Biochemist: A phenylalanine sits on a helix at this site, with arginine-bearing loops nearby. The target is a Streptomycetaceae AAA family ATPase, possibly just one domain, and the binder is a nanobody, numbered sequentially along its chain.

Target: MTSLTLPAGALCVLIGPPGSGKSTFARKHFKPTEVVSSDFCRALVADDENDQSATGDAFDLLHSITDKRLKRGRLTIIDATNLRAPDRAWLLDRARHRQRPPVAVLFDVPLTTVQAQNAGRDRVVPDHVVRKFHSLLPTVDQLHDEGWPTVHLASALTGPTR

Starting nanobody: QVQLQESGGGLVQAGGSLRLSCAAAGRTRYLFAMGWFRQAPGKEREFVGTMLVELDLPYYADSVKGRFIISRDNAKNTVYLQMNSLKPEDTAVYYCAAAYDFGTKAEDYHYWGQGTQVTVSS

Modelled complex:
């Protein structure tokens, strides 16, 4: 049974595919104002978190909120897939620039979970595309190589309460 | 917020080859797919293929699989359509399109180029 304890003012980046439990984890452990969600940013700019045409604007907003919170030393949880290495690099650079502790939480879900998420989409994609997408999930070692000093596996943080 | 510009269209004899380019500019960072559609006179816009740029993975319509090759240049935000063994029925206006998610229908794509004419003579 392990709970997550973050340093004061940390940038906590959740990493995992859609349906991996990131948003549920964020809601369970943090205040709504501490969580910067790409889905919520999309909803703010387009009145629809599923409106993919707003994606560019949503991430611009996410980055702006994140930088402002880090400047102020506020605990910040990034709820987005963060499966793209450049996106993780930007976040790590911002945390370092603002002198805030960066922390990664990896949702290393099995392929079957990602396949189930795909089956529920409006636009169901071919299985070989789903498999390629799942292969982008970084390992703990890859995240350390990128420069993340602290990496947690989400599965290790969700043990039973006693 | 994303501008697409096609180039490389023209006239070619049946059996020949032609390479189209699509350069993306603007807010391209989060694009998932850059693909190709075509429209022959009097017909609906038809999916040709797409590059899933986030995955570096091409996906083709059955009608062109094995003859057309989609590739990209990451540094230039450019996708290419190499069209080989061209047939008169490949004659169409070819459109570049971009989307934030996987899709094979025109309505799945949010940004469009102006189109480039490809004419295959018999």
């Amino acid at each position: 049974m392990t709970s997550l304890t973050l340093p004061a003012g940390a940038l906590c980046v959740l990493i995992g595919p859609p349906g991996s439990g990131k948003s549920t984890f964020a809601r369970k452990h943090f205040k709504p104002t501490e969580v910067v969600s790409s889905d919520f940013c999309r909803a703010l700019v387009a009145d629809d978190e599923n409106d993919q045409s707003a994606t560019g604007d949503a991430f611009d907003l996410l980055h702006s909120i994140t930088d402002k919170r880090l400047k102020r030393g506020r605990l910040t949880i990034i709820d987005a897939t963060n499966l793209r290495a450049p996106d993780r690099a930007w976040l790590l650079d911002r945390a370092r620039h603002r002198q805030r502790p960066p922390v990664a939480v990896l949702f290393d879900v099995p392929l079957t979970t990602v396949q189930a998420q795909n089956a529920g989409r409006d636009r169901v994609v071919p299985d070989h595309v789903v498999r390629k997408f799942h292969s982008l999930l970084p390992t703990v070692d890859q995240l350390h190589d990128e420069g993340w000093p602290t990496v947690h596996l989400a599965s290790a943080l969700t043990g039973p309460t006693r | 917020q994303v501008q697409l510009q096609e180039s490389g269209g023209g006239l070619v004899q049946a059996g020949g080859s032609l390479r189209l380019s699509c350069a993306a500019a603007g807010r391209t960072r989060y694009l998932f797919a850059m693909g190709w559609f075509r429209q022959a006179p009097g017909k609906e816009r038809e999916f040709v293929g797409t590059m899933l740029v986030e995955l570096d993975l091409p996906y083709y319509a059955d009608s062109v699989k094995g003859r057309f090759i989609i590739s990209r240049d990451n540094a230039k935000n450019t996708v290419y359509l190499q069209m080989n063994s061209l047939k008169p029925e490949d004659t169409a206006v070819y459109y570049c399109a971009a989307a934030y998610d996987f899709g094979t229908k025109a309505e799945d794509y949010h940004y469009w180029g102006q189109g480039t004419q490809v004419t295959v003579s018999s």

Structural biologist: None of these binders has been made or assayed; structures and outcomes alike are predictions.

Biochemist: Take the starting nanobody as the reference. Up, down, or flat: predicted binding after p.Phe102Leu?

Structural biologist: Sharply down. In CDR3, Phe102 rests on target Val125 and Pro126 and makes a backbone hydrogen bond to Arg123. With leucine, no reliable complex emerges, so this loop may need a broad, flat ring against it.

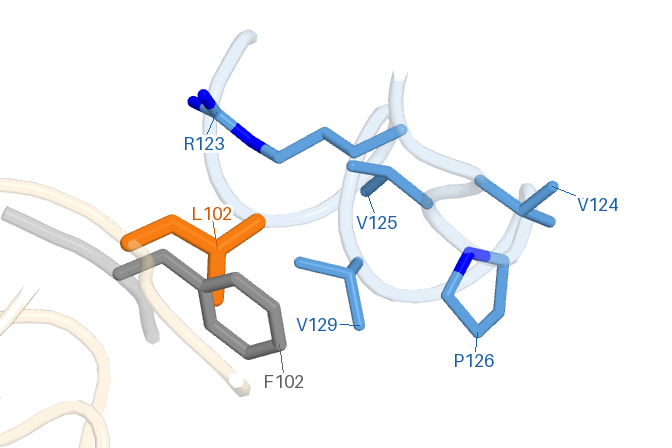
p.Phe102Leu near target Arg123, Val125 and Pro126, with the old side chain gray, the new one orange and target residues blue. Dashes in these pictures mark polar contacts in a single prediction; the discussion ignores those that don't recur across predictions.

Biochemist: Is the binder improved by p.Leu52Trp, in CDR2?

Structural biologist: It appears not; predicted binding worsens greatly. Leu52 touches target Val129, whereas the tryptophan variant cannot be placed with confidence. The indole is probably too bulky.

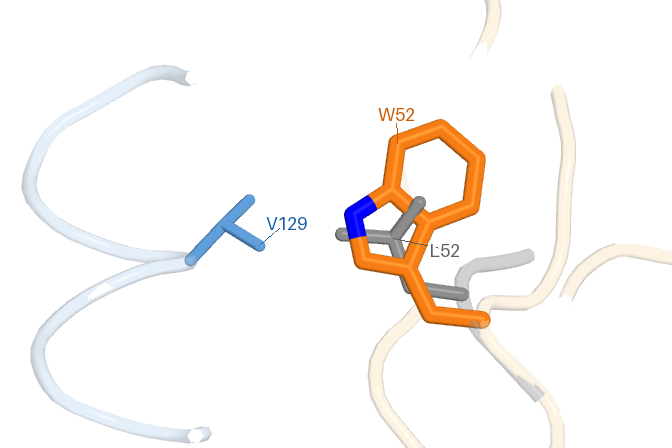
p.Leu52Trp beside target Val129.

Biochemist: Is p.Tyr30His, in CDR1, an upgrade?

Structural biologist: No, more of a sidegrade in the model. Histidine keeps tyrosine's contact with target Phe59 but loses the hydrogen bond to His63, which seems dispensable.

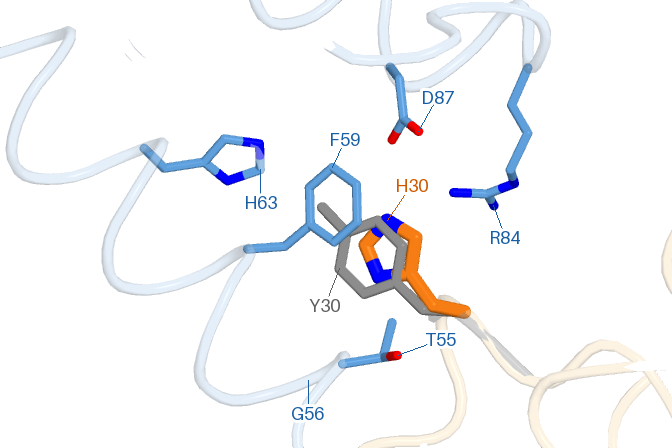
p.Tyr30His near target Phe59 and His63.

Biochemist: Does predicted binding go up, down, or stay flat after p.Leu57Tyr?

Structural biologist: Down. Leu57, in CDR2, lies against target Val129 and Lys132. Tyrosine keeps Lys132 but trades Val129 for His128, apparently a poorer hydrophobic fit.

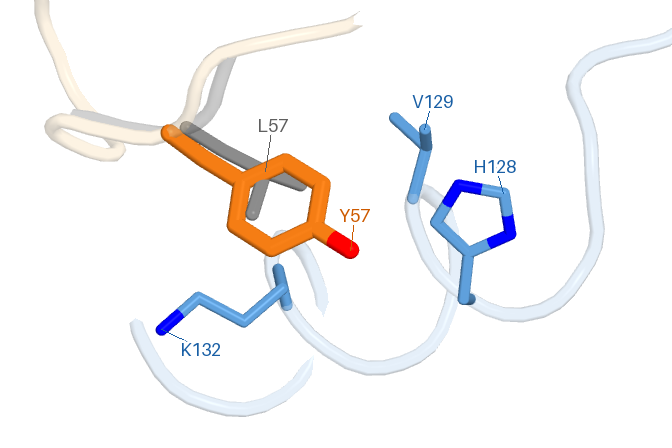
p.Leu57Tyr with target His128, Val129 and Lys132.

Biochemist: Does p.Tyr100Phe improve the binder?

Structural biologist: It appears not; the prediction hardly changes. This CDR3 ring still meets target Gln52 and Ser53 but leaves Thr55, so the hydroxyl looks optional. Binder Tyr30 also gains target Gly56 and loses its bond to His63.

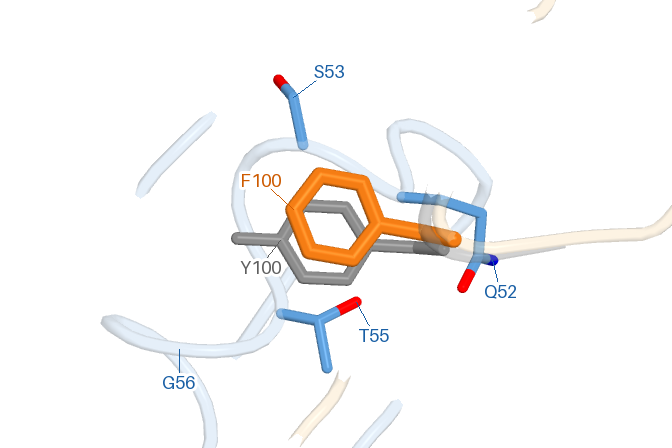
p.Tyr100Phe with target Gln52, Ser53 and Thr55.

Biochemist: Would p.Tyr100Lys be an upgrade?

Structural biologist: No, a major predicted downgrade. Tyrosine's packing on target Gln52, Ser53 and Thr55 gives way to an uncertain binding mode. Since phenylalanine is tolerated, a flexible, charged chain probably cannot substitute for the ring.

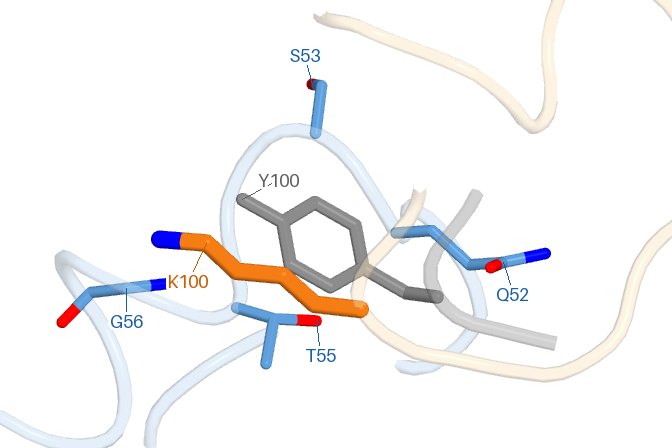
p.Tyr100Lys near target Gln52, Ser53 and Thr55.

Biochemist: And modelled binding after p.Leu55Ala: up, down, or flat?

Structural biologist: Flat. Leu55, in CDR2, covers target Lys132, Phe133 and Leu136. Alanine no longer reaches Leu136, but binder Leu52 picks up Phe133, perhaps compensating.

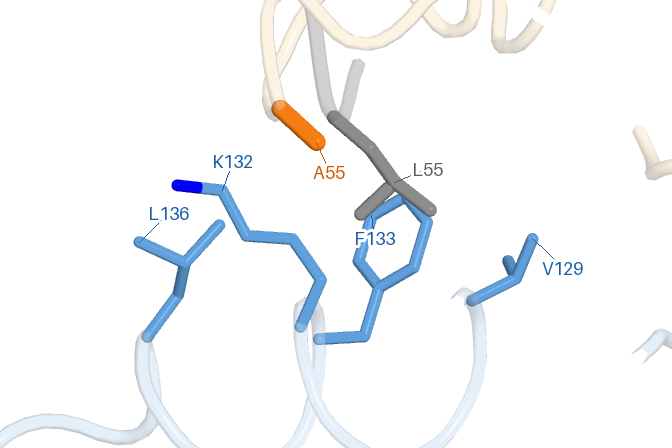
p.Leu55Ala with target Lys132, Phe133 and Leu136.

Biochemist: Is the binder improved by p.Tyr30Gly?

Structural biologist: It appears not; computed binding worsens. Glycine gives up target Phe59 and His63 and only grazes Arg84. Binder Arg27 and Arg29 gain packing on target Asp60 and His63 respectively, but Arg29 loses its backbone bond to Arg84. Given histidine's result, the missing ring or added flexibility may be responsible.

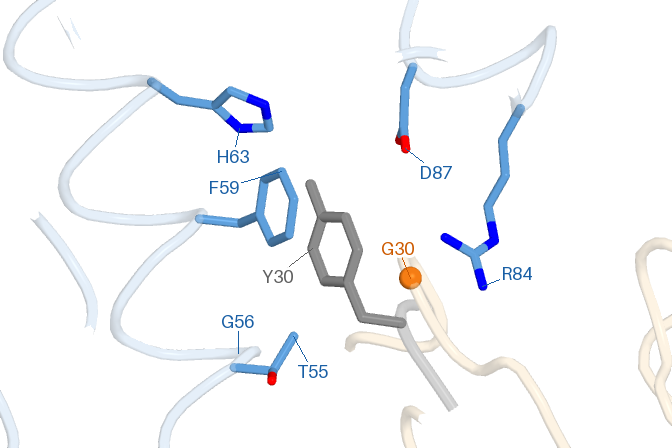
p.Tyr30Gly near target Phe59, His63 and Arg84.

Biochemist: Is p.Leu55Phe an upgrade?

Structural biologist: No, a predicted downgrade. Phenylalanine touches the same target residues, Lys132, Phe133 and Leu136, and binder Tyr30 gains packing on His63. The contacts don't explain the loss, though alanine's tolerance suggests that extra bulk is the problem.

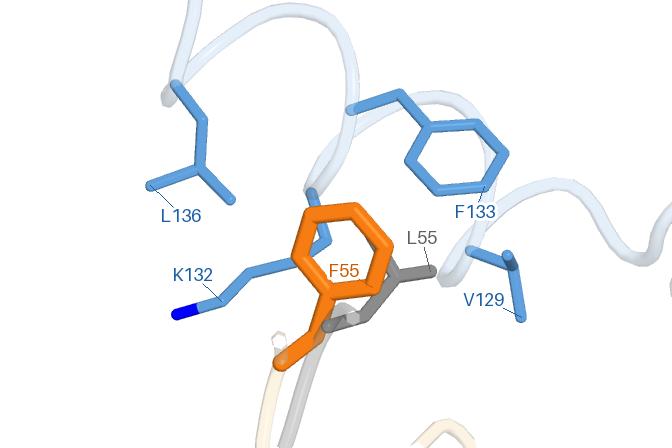
p.Leu55Phe with target Lys132, Phe133 and Leu136.

Biochemist: Up, down, or flat for p.Asp108Asn, in CDR3?

Structural biologist: Flat, by prediction. The neutral amide stays against target Arg123 but loses aspartate's salt bridge. That arginine also pairs with binder Asp101 in the reference, which may cushion the loss.

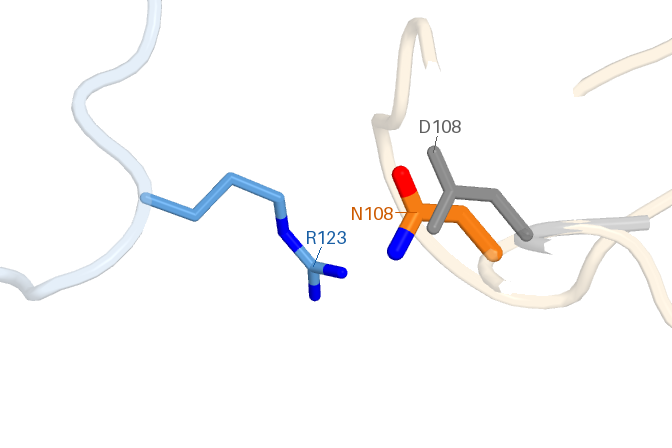
p.Asp108Asn beside target Arg123.

Biochemist: Is the binder improved by p.Phe102Tyr?

Structural biologist: It appears not; modelled binding weakens. The ring stays on target Val125 and Pro126, but the backbone bond to Arg123 disappears. Binder Arg27 and Tyr30 add packing on target Asp60 and His63 without rescuing it. The hydroxyl may sit poorly on this nonpolar surface.

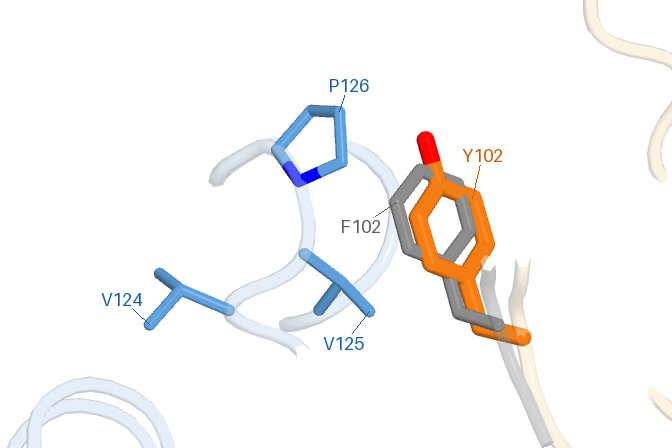
p.Phe102Tyr with target Val125 and Pro126.

Biochemist: Does p.Leu57Lys count as an upgrade?

Structural biologist: No, a steep predicted downgrade, with no dependable model of the complex. Where leucine meets target Val129 and Lys132, lysine would bring positive charge beside positive charge, a plausible repulsion.

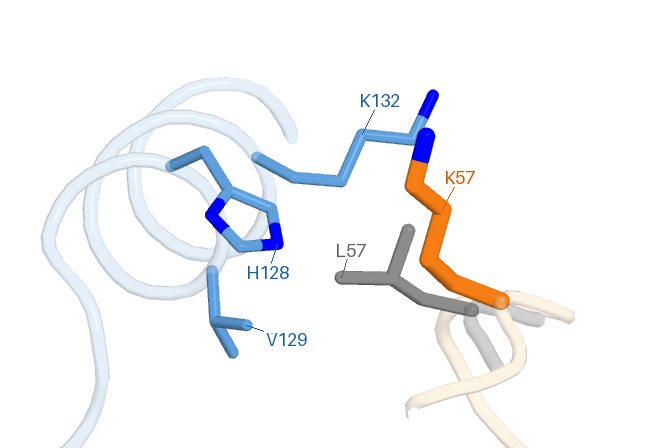
p.Leu57Lys near target Val129 and Lys132.

Biochemist: Up, down, or flat: computed binding after p.Glu54Met?

Structural biologist: Up. Glu54, in CDR2, lies against target Arg84 without forming a salt bridge. Methionine keeps that contact and reaches Phe133 and Leu136, so a flexible, nonpolar chain seems to suit this spot. Binder Tyr30 and Leu31 also gain backbone hydrogen bonds to Arg84, and Arg27 packs against target Asp60. This variant becomes the reference.

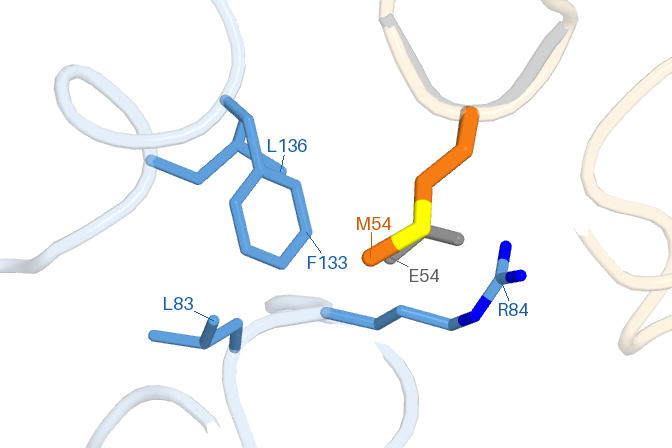
p.Glu54Met with target Arg84, Phe133 and Leu136.

Biochemist: With Met54 in place, is the binder improved by p.Arg27Thr?

Structural biologist: It appears not; predicted binding stays about level. Arg27, in CDR1, touches target Gly56 and forms salt bridges with Asp57 and Asp60, while threonine merely brushes Asp60. Those charge pairs may be worth little, as is common when water competes for them.

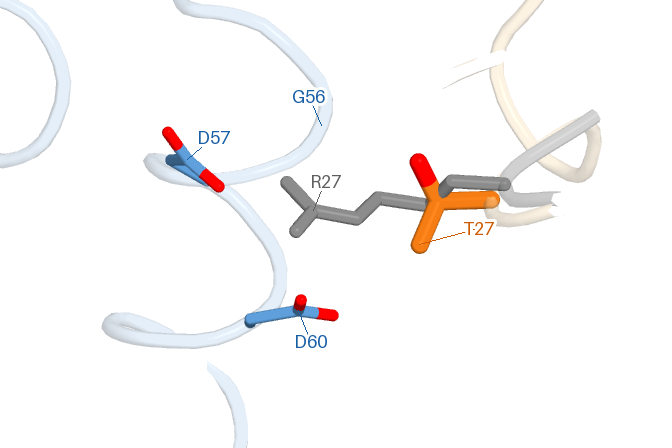
p.Arg27Thr near target Gly56, Asp57 and Asp60.

Biochemist: Is p.Leu57Trp an upgrade?

Structural biologist: No, a large downgrade in the model. Tryptophan keeps target Lys132 but loses Val129, and binder Arg27 stops packing against target Asp57. Alongside tyrosine and lysine, this suggests that the position needs a compact hydrophobic side chain on Val129.

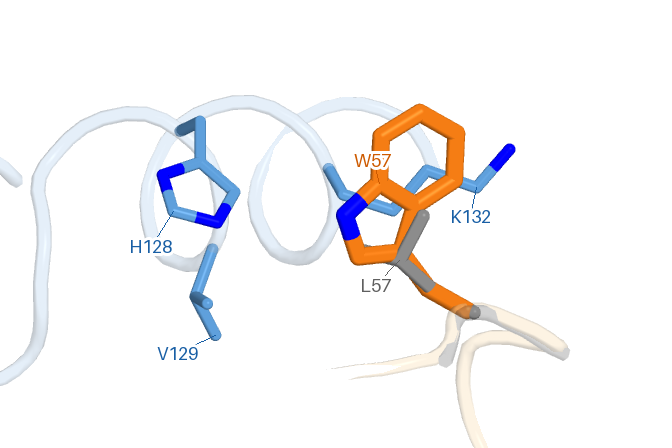
p.Leu57Trp with target Val129 and Lys132.

Biochemist: Up, down, or flat: predicted binding after p.Arg29Glu, in CDR1?

Structural biologist: Up. Arginine's salt bridge with target Asp87 goes, and glutamate makes a backbone hydrogen bond to Arg84. Binder Arg27 loses its salt bridge to target Asp57 and its packing on Asp57 and Asp60. Negative charge may be more welcome near Arg84, but a backbone bond needs no particular side chain, so the contacts leave the gain partly unexplained. This variant becomes the reference.

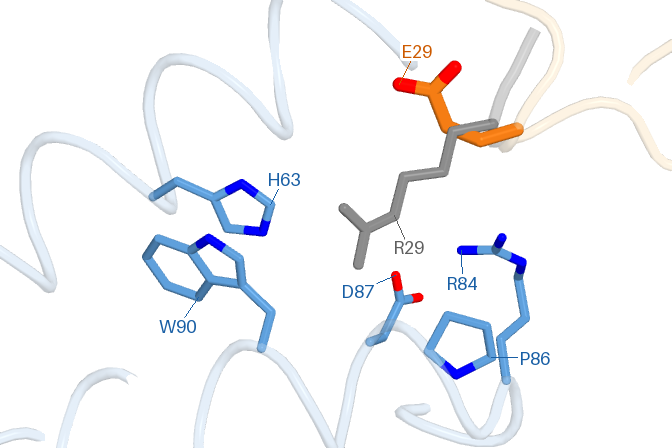
p.Arg29Glu near target Arg84 and Asp87.

Biochemist: Which design is best overall?

Structural biologist: The one carrying p.Arg29Glu + p.Glu54Met. It is predicted to bind far better than the starting nanobody, with a confidently modelled interface.

Final nanobody: QVQLQESGGGLVQAGGSLRLSCAAAGRTEYLFAMGWFRQAPGKEREFVGTMLVMLDLPYYADSVKGRFIISRDNAKNTVYLQMNSLKPEDTAVYYCAAAYDFGTKAEDYHYWGQGTQVTVSS

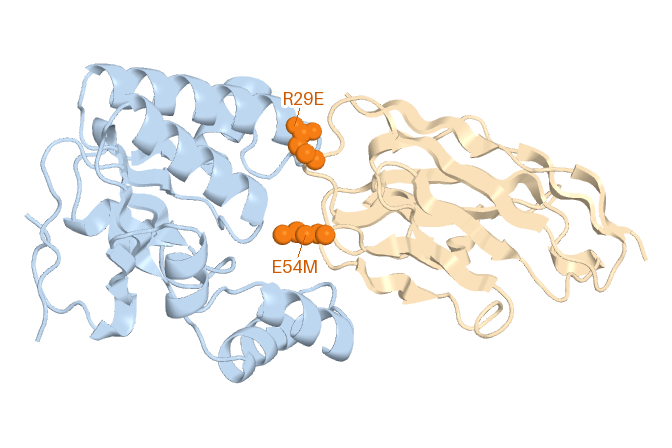
The final complex, with the target pale blue, the binder pale orange and the side chains of p.Arg29Glu + p.Glu54Met as orange spheres.

Biochemist: So what does this target want from a binder?

Structural biologist: The predictions favor well-fitted hydrophobic side chains along the target helix bearing Val129, Lys132, Phe133 and Leu136: leucines at binder positions 52 and 57, methionine at 54, and leucine or alanine at 55. They also favor rings elsewhere: phenylalanine at 102 against target Val125 and Pro126, tyrosine or phenylalanine at 100 against Gln52 and Ser53, and tyrosine or histidine at 30 against Phe59. Near target Arg84, glutamate is preferred to arginine at binder position 29, while the salt bridges from binder Arg27 or Asp108 look individually expendable.

The models argue against bulky aromatics at binder positions 52, 55 and 57, lysine at 57 or 100, glycine at 30, and leucine or tyrosine at 102.